# Fitting a minibinder to a DUF5753 domain protein

How do you hold on to a surface that mixes backbone amides, aromatic rings and charged side chains? Polar groups give up water when we cover them and need new partners, while nonpolar groups need neighbours of the right shape. That is our problem with a DUF5753 domain-containing protein from Saccharopolyspora.

Here is the target: MALETRASEITDVSLGLVPGLLQTPEYARAVIGTGNDAEWLLSTRLARQALLTRPDGPSVRFLVDEFALRRVIGGNTATRHQLEHLNRVQENPRVRIQVVPRDAGVHAGLDGAFVVLEFPAREPHVYVEARRVGLFLTRPQDVEPFISGVEDIDSKALCEQSSAKLIRRICEELGEV

And here is the 71-residue minibinder we start from: DEIKRLSDNTAEVDYDDFIIRFYREDGIDYAIIRSKKSGTEYVVYFLVDEDDDNWVDDLFEYVLIFIFFNV

Predicted starting complex, target first:
């Protein structure tokens, strides 16, 4: 149906929050808030997570800044449950989570979140958003800086196994409050 | 879901809870997405190498991605 379901690989660069595709219901509710549309927005966000479990769905790599994991959302309990969920979702071989540790210094993700969609028979697409504004890029000269950005972030990110250990450590630290 | 061409440079789609208007002006393609329920408007810009007579169909696919992630 949509382009994201036809992609072979998606790279999600996240900076301030856990990526929406990985949010638990209680974390997502805290992010969305209590407005008139809150229940509809929550239901829609949770329904979109089926992308990760569909038999023909893409592989998704999440590059997540450590501080997104340390921001308390919905309280310590909801944040801890969110972090525990990240480690459980890694049992899905199509989901990869890599954390950029807080001591990595400057990385390309600090300029803002973005999404790279790769396809079997198309050039990569880049999607960027801010509030109610989106931007789609498919021209090679516009896409290349983001591809280079992913390479930079990946060079500074922990591997999946070390990322899981860091996530567990952060989760334990939140319990020590 | 039917694309309604309003001119060579404008089109409209009535899709689900949204009215989507596509514009091609001064070398820039963009869409304004309006929620029928809240009246909230979103703007999407396209820097794409889509040519041609099918430009609205191609841009509509990108708008569906935007709606997927934001609405």
């Amino acid at each position: 149906m949509a382009l994201e379901t036809r992609a072979s690989e998606i790279t999600d660069v996240s900076l301030g929050l856990v990526p929406g595709l990985l949010q638990t219901p209680e974390y997502a509710r805290a992010v969305i808030g209590t407005g008139n549309d809150a229940e509809w927005l929550l239901s829609t966000r949770l329904a979109r997570q089926a992308l990760l479990t569909r038999p023909d769905g893409p592989s998704v790599r999440f590059l997540v800044d450590e501080f997104a994991l340390r921001r308390v959302i919905g309280g310590n309990t909801a944040t801890r449950h969110q972090l525990e969920h990240l480690n459980r979702v890694q049992e899905n071989p199509r989901v990869r989570i890599q954390v950029v540790p807080r001591d990595a210094g400057v990385h390309a993700g600090l300029d803002g979140a973005f999404v790279v969609l790769e396809f079997p028979a198309r050039e990569p697409h880049v999607y960027v958003e801010a509030r109610r504004v989106g931007l789609f890029l498919t021209r090679p000269q516009d896409v290349e800086p983001f591809i280079s950005g992913v390479e930079d972030i990946d060079s500074k990110a922990l591997c999946e196994q070390s990322s899981a250990k860091l996530i567990r450590r952060i989760c334990e630290e939140l319990g020590e409050v | 879901d039917e694309i309604k061409r309003l001119s060579d440079n404008t089109a409209e789609v009535d899709y689900d809870d949204f009215i989507i208007r596509f514009y091609r002006e001064d070398g820039i393609d963009y869409a304004i997405i309006r929620s029928k329920k809240s009246g909230t408007e979103y703007v999407v810009y396209f820097l794409v190498d889509e040519d041609d007579d099918n430009w609205v169909d191609d841009l509509f696919e990108y708008v569906l991605i935007f709606i997927f992630f934001n609405v």

The structures are computed, and every effect I describe rests on a model's assessment of the predicted interface, with nothing measured.

At the start, binder residues 43 to 47 pair, backbone to backbone, with the target strand around Gly134 and Phe136. A binder helix lies across the neighbouring sheet, and the chain ends near the target's Trp40. We compare each mutant with the working design, the best one found up to that point.

## The paired strand and the helix tip

When V43T+N70K is introduced into the starting design, predicted binding improves. The binder's Thr43 keeps the backbone hydrogen bonds that valine makes with the target's Arg132 and Gly134. At the helix tip, Asn70 hydrogen-bonds to the target's Tyr127 and Glu129, whereas Lys70 lies against Glu129 and reaches the backbone of Arg131. A long, positive side chain plausibly suits that acidic neighbour, though we cannot divide the credit. Both substitutions enter the working design.

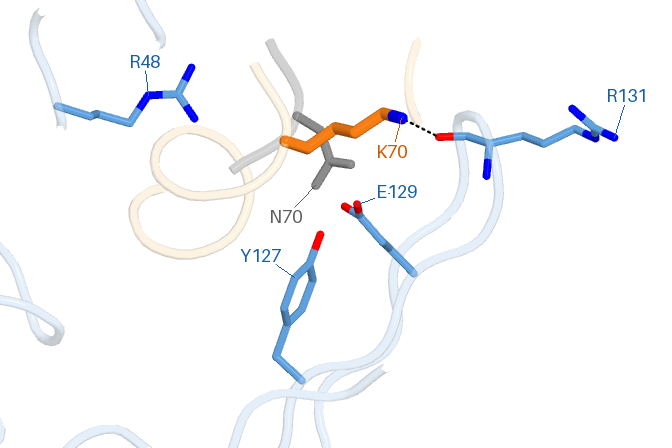
N70K is shown with the target's Arg48, Tyr127, Glu129 and Arg131; in all close-ups the old side chain is gray, the new one orange and target residues blue. In every panel, a dashed line is a polar contact in that particular model; a bond that most other predictions lack is treated as absent in the text.

Bearing V71F, the binder is predicted to hold the target more strongly. Valine and phenylalanine both rest on the target's Trp40 and Leu41, but the ring presumably covers more of this nonpolar patch. The gain comes despite losing a backbone hydrogen bond to the target's Arg48 and the packing of binder Lys70 on Glu129. We keep Phe71.

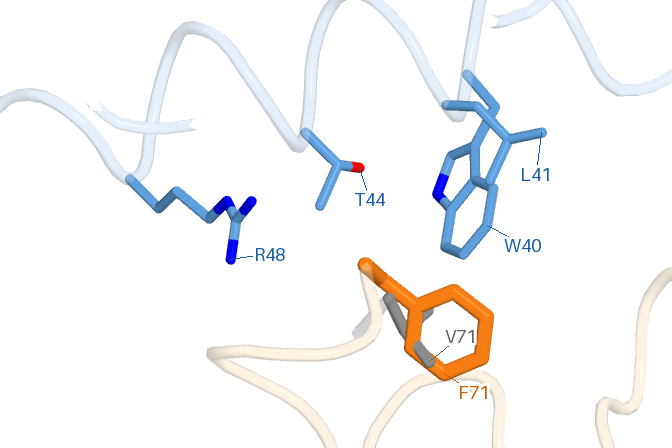
V71F is shown beside the target's Trp40, Leu41, Thr44 and Arg48.

## Along the strand and into its loop

For L47I, the short version is no real change in predicted binding. Like leucine, the binder's Ile47 packs against the target's Leu135 and Leu137 and makes backbone hydrogen bonds with Phe136 and Thr138. It adds a contact with Arg139, but either isomer seems to serve, so the working design stays as it is.

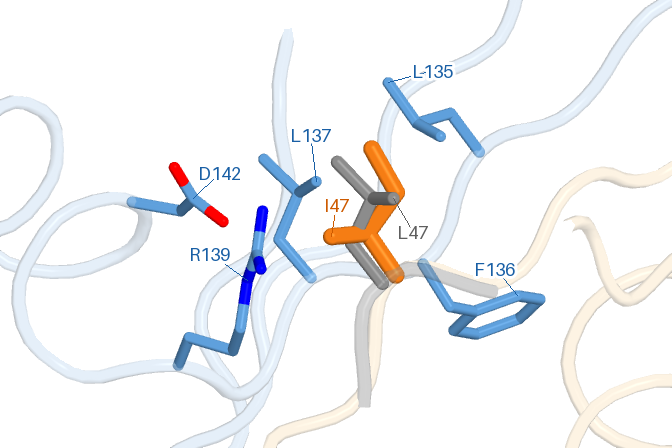
L47I is shown with the target's Leu135, Phe136, Leu137, Arg139 and Asp142.

With F46I introduced, computed affinity holds about steady. Isoleucine keeps the phenylalanine's contact with the target's Phe136 and adds Thr138. Some contacts appear elsewhere and others go, including the backbone hydrogen bond from binder Leu47 to Thr138. A ring seems dispensable here, but with nothing gained we retain Phe46.

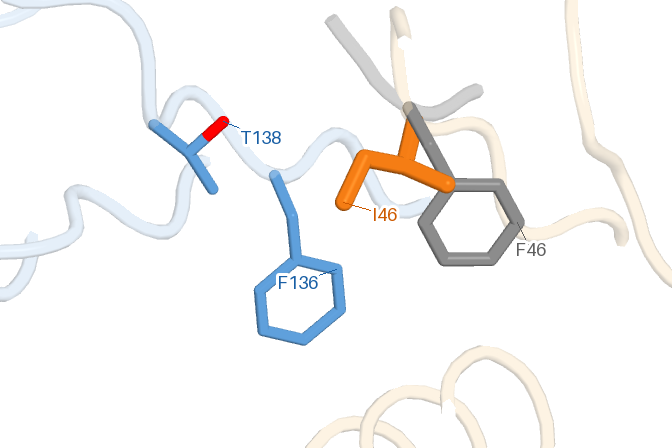
F46I is shown next to the target's Phe136 and Thr138.

For L47I+D49E+I65L, the predicted outlook for binding is positive. The binder's Ile47 again adds the target's Arg139, and Glu49, like the aspartate, only grazes the target loop there. In the binder's helix, Ile65 contacts just Phe136 of the target, while Leu65 also reaches Leu3, Glu4 and Leu117. Binder Lys70 also gains a salt bridge to the target's Glu129.

Since L47I alone is neutral, a better fit of Leu65 among those mostly nonpolar residues is a tempting explanation, but this mutant does not isolate it. All three substitutions go forward.

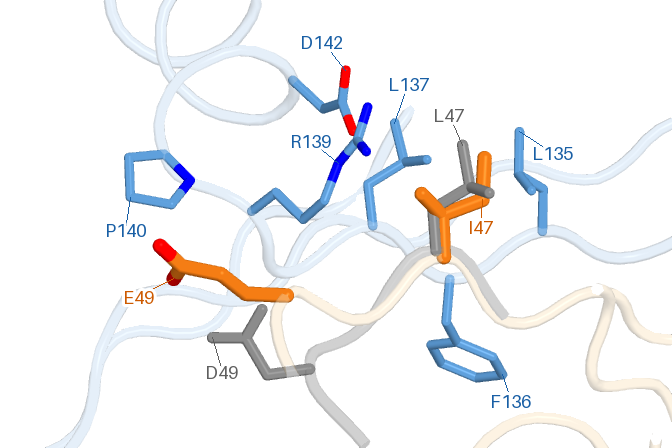
L47I and D49E are shown with the target's Leu135, Phe136, Leu137, Arg139, Pro140 and Asp142.

## Around the target's Trp40 and Arg48

Now consider I67L: modelled binding is about the same. The binder's Ile67 only brushes the target's Arg48, and leucine makes no lasting contact with the target. There is apparently little interface here to alter, and Ile67 stays.

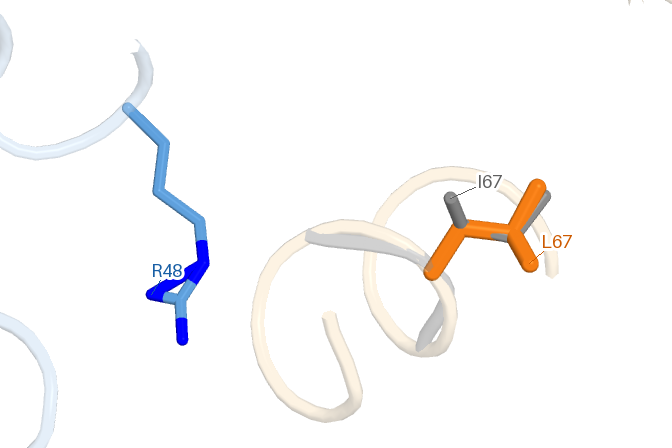
I67L is shown near the target's Arg48.

When K37Q goes into the working design, predicted binding is essentially unchanged. The binder's Lys37 skims the target's Asp37 and Trp40, and glutamine settles against Trp40. That the charge can go suggests the lysine draws little from the nearby aspartate. We leave this substitution behind.

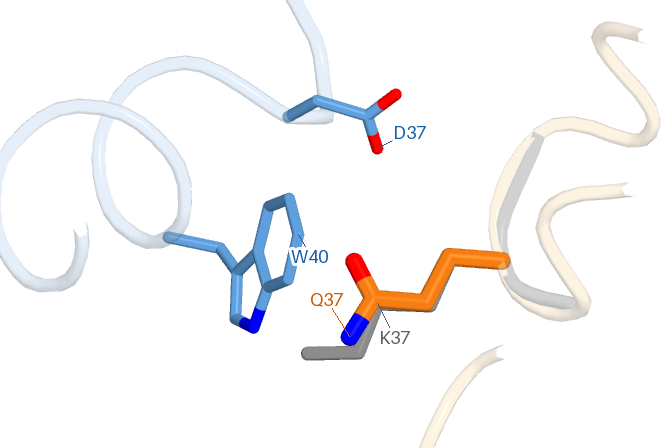
The binder's K37Q is shown with the target's Asp37 and Trp40.

Bearing F68N, the binder is expected to bind less strongly. Its Phe68 sits among the target's Glu4, Leu21, Arg48 and Leu51. Asparagine stays in touch with Glu4 and Arg48, and even gains a hydrogen bond to Glu4, but loses both leucines. The likely lesson is that an added hydrogen bond does not repay the loss of that hydrophobic packing. Phe68 stays.

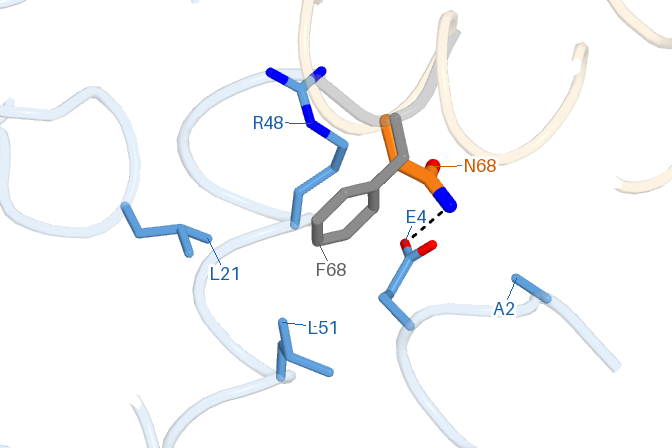
F68N is shown among the target's Ala2, Glu4, Leu21, Arg48 and Leu51.

For K70N+F71V, the headline is a large fall in predicted binding. This mutant restores two starting residues. The binder's Asn70 hydrogen-bonds to the target's Tyr127, giving up the lysine's salt bridge to Glu129 and its bond to the Arg131 backbone. Val71 keeps Trp40 and regains a backbone hydrogen bond to Arg48, but loses Leu41. The result agrees with the earlier gains, without telling us each position's share. We keep Lys70 and Phe71.

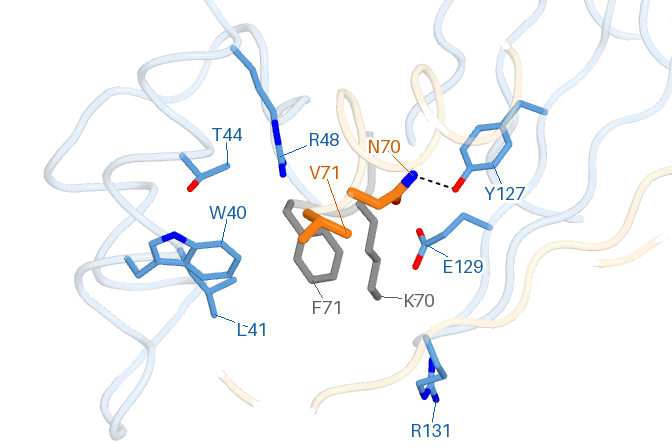
K70N and F71V are shown with the target's Trp40, Leu41, Thr44, Arg48, Tyr127, Glu129 and Arg131.

## The charged margins and the face of the sheet

With E49Q+I67Q introduced, computed affinity falls. Where the binder's Glu49 only grazes the target, Gln49 packs on Arg139 and makes a backbone hydrogen bond to Thr138. Gln67 loses isoleucine's faint contact with the target's Arg48. These contacts do not explain the decline. Removing a negative charge near an arginine might matter, as might a polar residue at 67, and we adopt neither substitution.

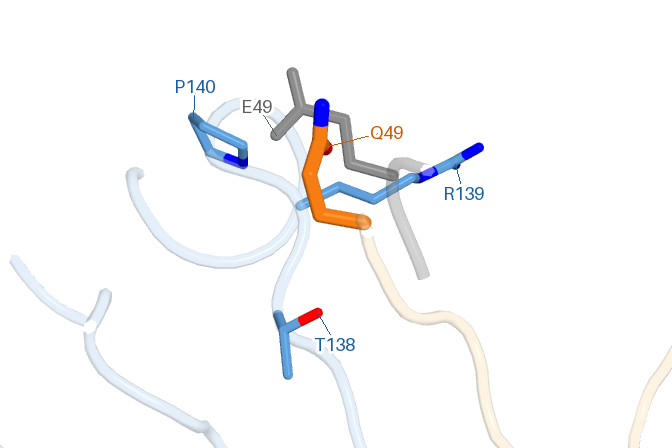
E49Q is shown beside the target's Thr138, Arg139 and Pro140.

The predicted outlook for E41Q+K70R is neutral. Binder residue 41 hardly reaches the target's Arg132 as either glutamate or glutamine. Arg70 trades the lysine's salt bridge and hydrogen bond for glancing contacts, including the target's Glu129 and Arg131. Perhaps a positive charge in this neighbourhood matters more than its exact geometry. The working design is unchanged.

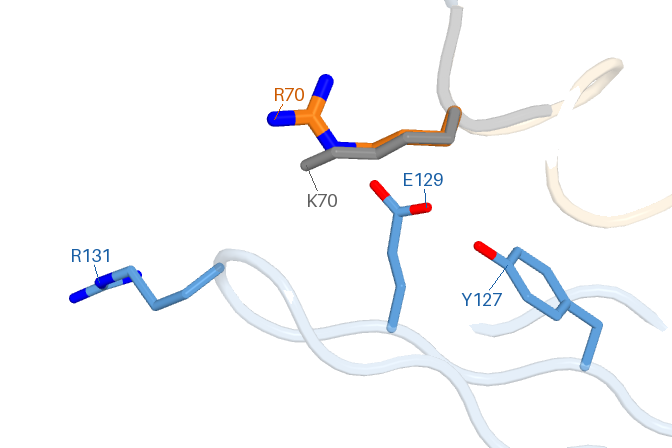
K70R is shown with the target's Tyr127, Glu129 and Arg131.

Now take E41Q+L65M: modelled binding worsens. The binder's Gln41 again stays at the fringe of the target's Arg132. Met65 keeps leucine's contacts with the target's Leu3, Leu117 and Phe136, but loses Glu4. Because E41Q also appears in the neutral mutant we just saw, suspicion falls on methionine, whose flexible, unbranched chain may fit less snugly. That remains an inference, and we keep neither substitution.

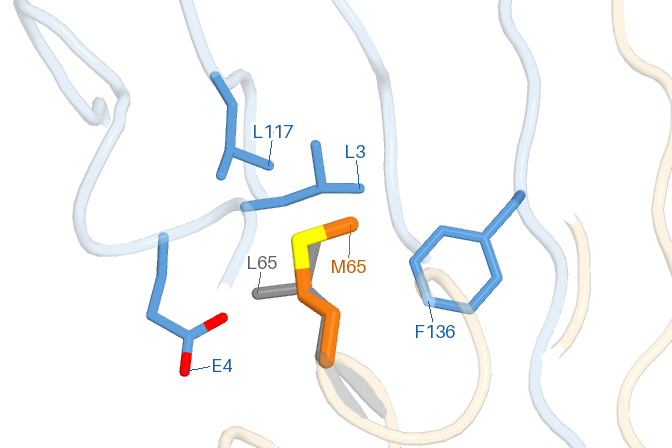
L65M is shown among the target's Leu3, Glu4, Leu117 and Phe136.

When V44Y is introduced into the working design, predicted binding weakens sharply. The binder's Val44 lies over the target's Gly134 and Phe136, and tyrosine extends to Tyr127 and Val133 as well. But look at its neighbours: binder Phe66 loses the target's Gly134, and binder Tyr62 loses its hydrogen bond to the target's His125. The large ring probably crowds the space where the binder's helix meets the sheet, so touching more residues need not mean fitting better. Val44 stays.

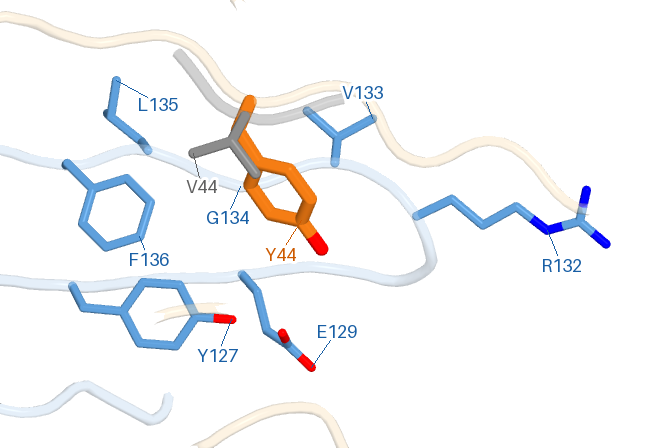
V44Y is shown with the target's Tyr127, Glu129 and the stretch from Arg132 to Phe136.

## Aromatic positions and their neighbours

Bearing Y42H+E61Q+F71H, the binder is predicted to bind less strongly. Its His42 rests on the target's Arg132, as tyrosine does. Gln61 keeps contact with the target's Leu3 but forfeits the glutamate's salt bridge to Arg6. His71 still meets Trp40 and Leu41, adding Thr44 and a backbone hydrogen bond with Arg45. The lost ion pair and a more polar ring on a nonpolar patch are both plausible costs, and we cannot separate them. None of the three goes forward.

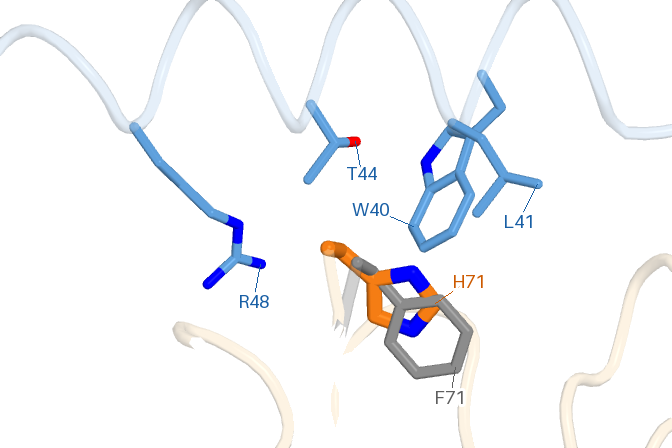
F71H is shown beside the target's Trp40, Leu41, Thr44 and Arg48.

For K37V+Y62M, in brief, predicted binding goes up. The binder's Val37 packs against the target's Asp37 and Trp40, which lysine only skims, and binder Ser38 now touches that aspartate too. Met62 keeps the target's His125 and Phe136, while giving up the tyrosine's contacts with Leu3 and Thr138 and its hydrogen bond to His125.

Valine may offer a better nonpolar partner for the tryptophan, or methionine may settle more easily against the sheet. Since Gln37 also reaches Trp40 without a gain, that contact alone is not an explanation. We carry both substitutions forward.

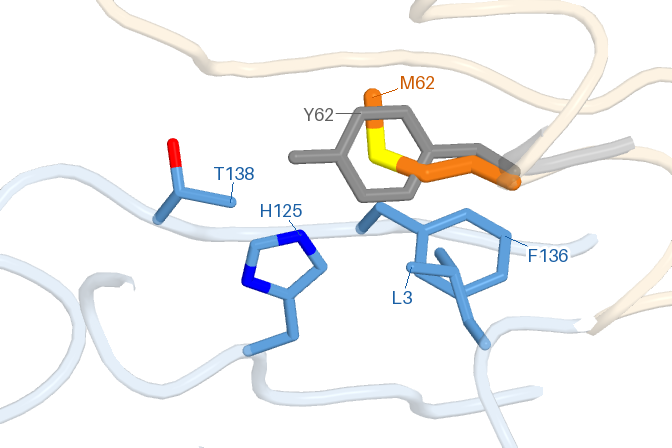
Y62M is shown with the target's Leu3, His125, Phe136 and Thr138.

With I47V+F66K introduced, computed affinity drops. The binder's shorter Val47 preserves the backbone pairing but loses the target's Leu135. Lys66 still meets the target's Tyr127 and Phe136, and gains a hydrogen bond to Tyr127 and a salt bridge to Glu129, but loses the phenylalanine's contact with Gly134. Binder Val44 loses that glycine too. The new polar bonds seem not to compensate for thinner packing, though either substitution could be responsible. We keep Ile47 and Phe66.

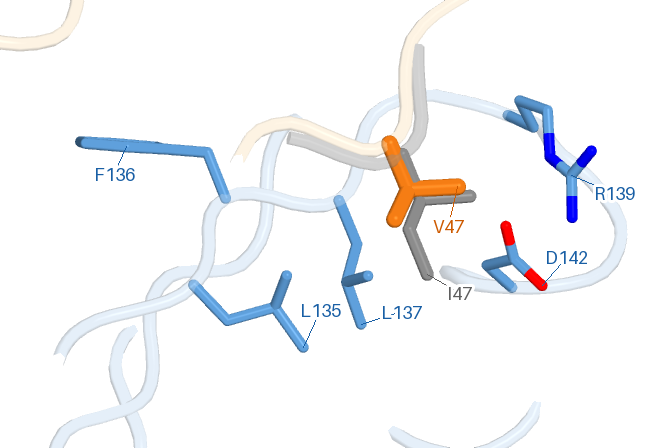
I47V is shown with the target's Leu135, Phe136, Leu137, Arg139 and Asp142.

## What this surface asks for

The best design overall carries K37V+V43T+L47I+D49E+Y62M+I65L+N70K+V71F. It is predicted to bind far better than the starting design, and its interface is modelled with confidence.

Here is its sequence: DEIKRLSDNTAEVDYDDFIIRFYREDGIDYAIIRSKVSGTEYTVYFIVEEDDDNWVDDLFEMVLLFIFFKF

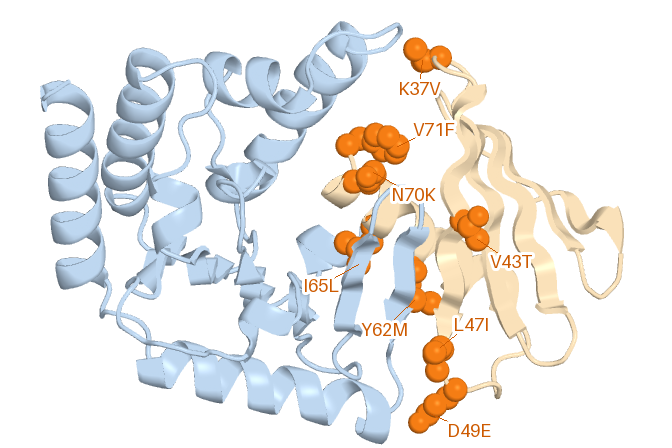
The whole final complex is shown with the target pale blue, the binder pale orange and the side chains that differ from the start as orange spheres.

The predictions favor a paired strand flanked by well-fitted hydrophobic side chains. Binder residues 43, 45 and 47 supply the backbone hydrogen bonds. Position 44 does best with compact valine over the target's Gly134, position 46 accepts phenylalanine or isoleucine, and position 47 takes leucine or isoleucine against the target's Leu135 and Leu137.

On the binder's helix and tail, the clearest preferences are Phe68 against the target's Leu21 and Leu51, and Phe71 against Trp40 and Leu41. Support for binder Val37, Met62, Leu65 and Phe66 comes only from combined substitutions. The same caution applies to the charges: a positive residue at 70 near the target's Glu129, and glutamates at 61 and 49 near its Arg6 and Arg139.

What the predictions disfavor is a bulky ring at binder position 44, and trading hydrophobic packing for polar bonds, most clearly at 68.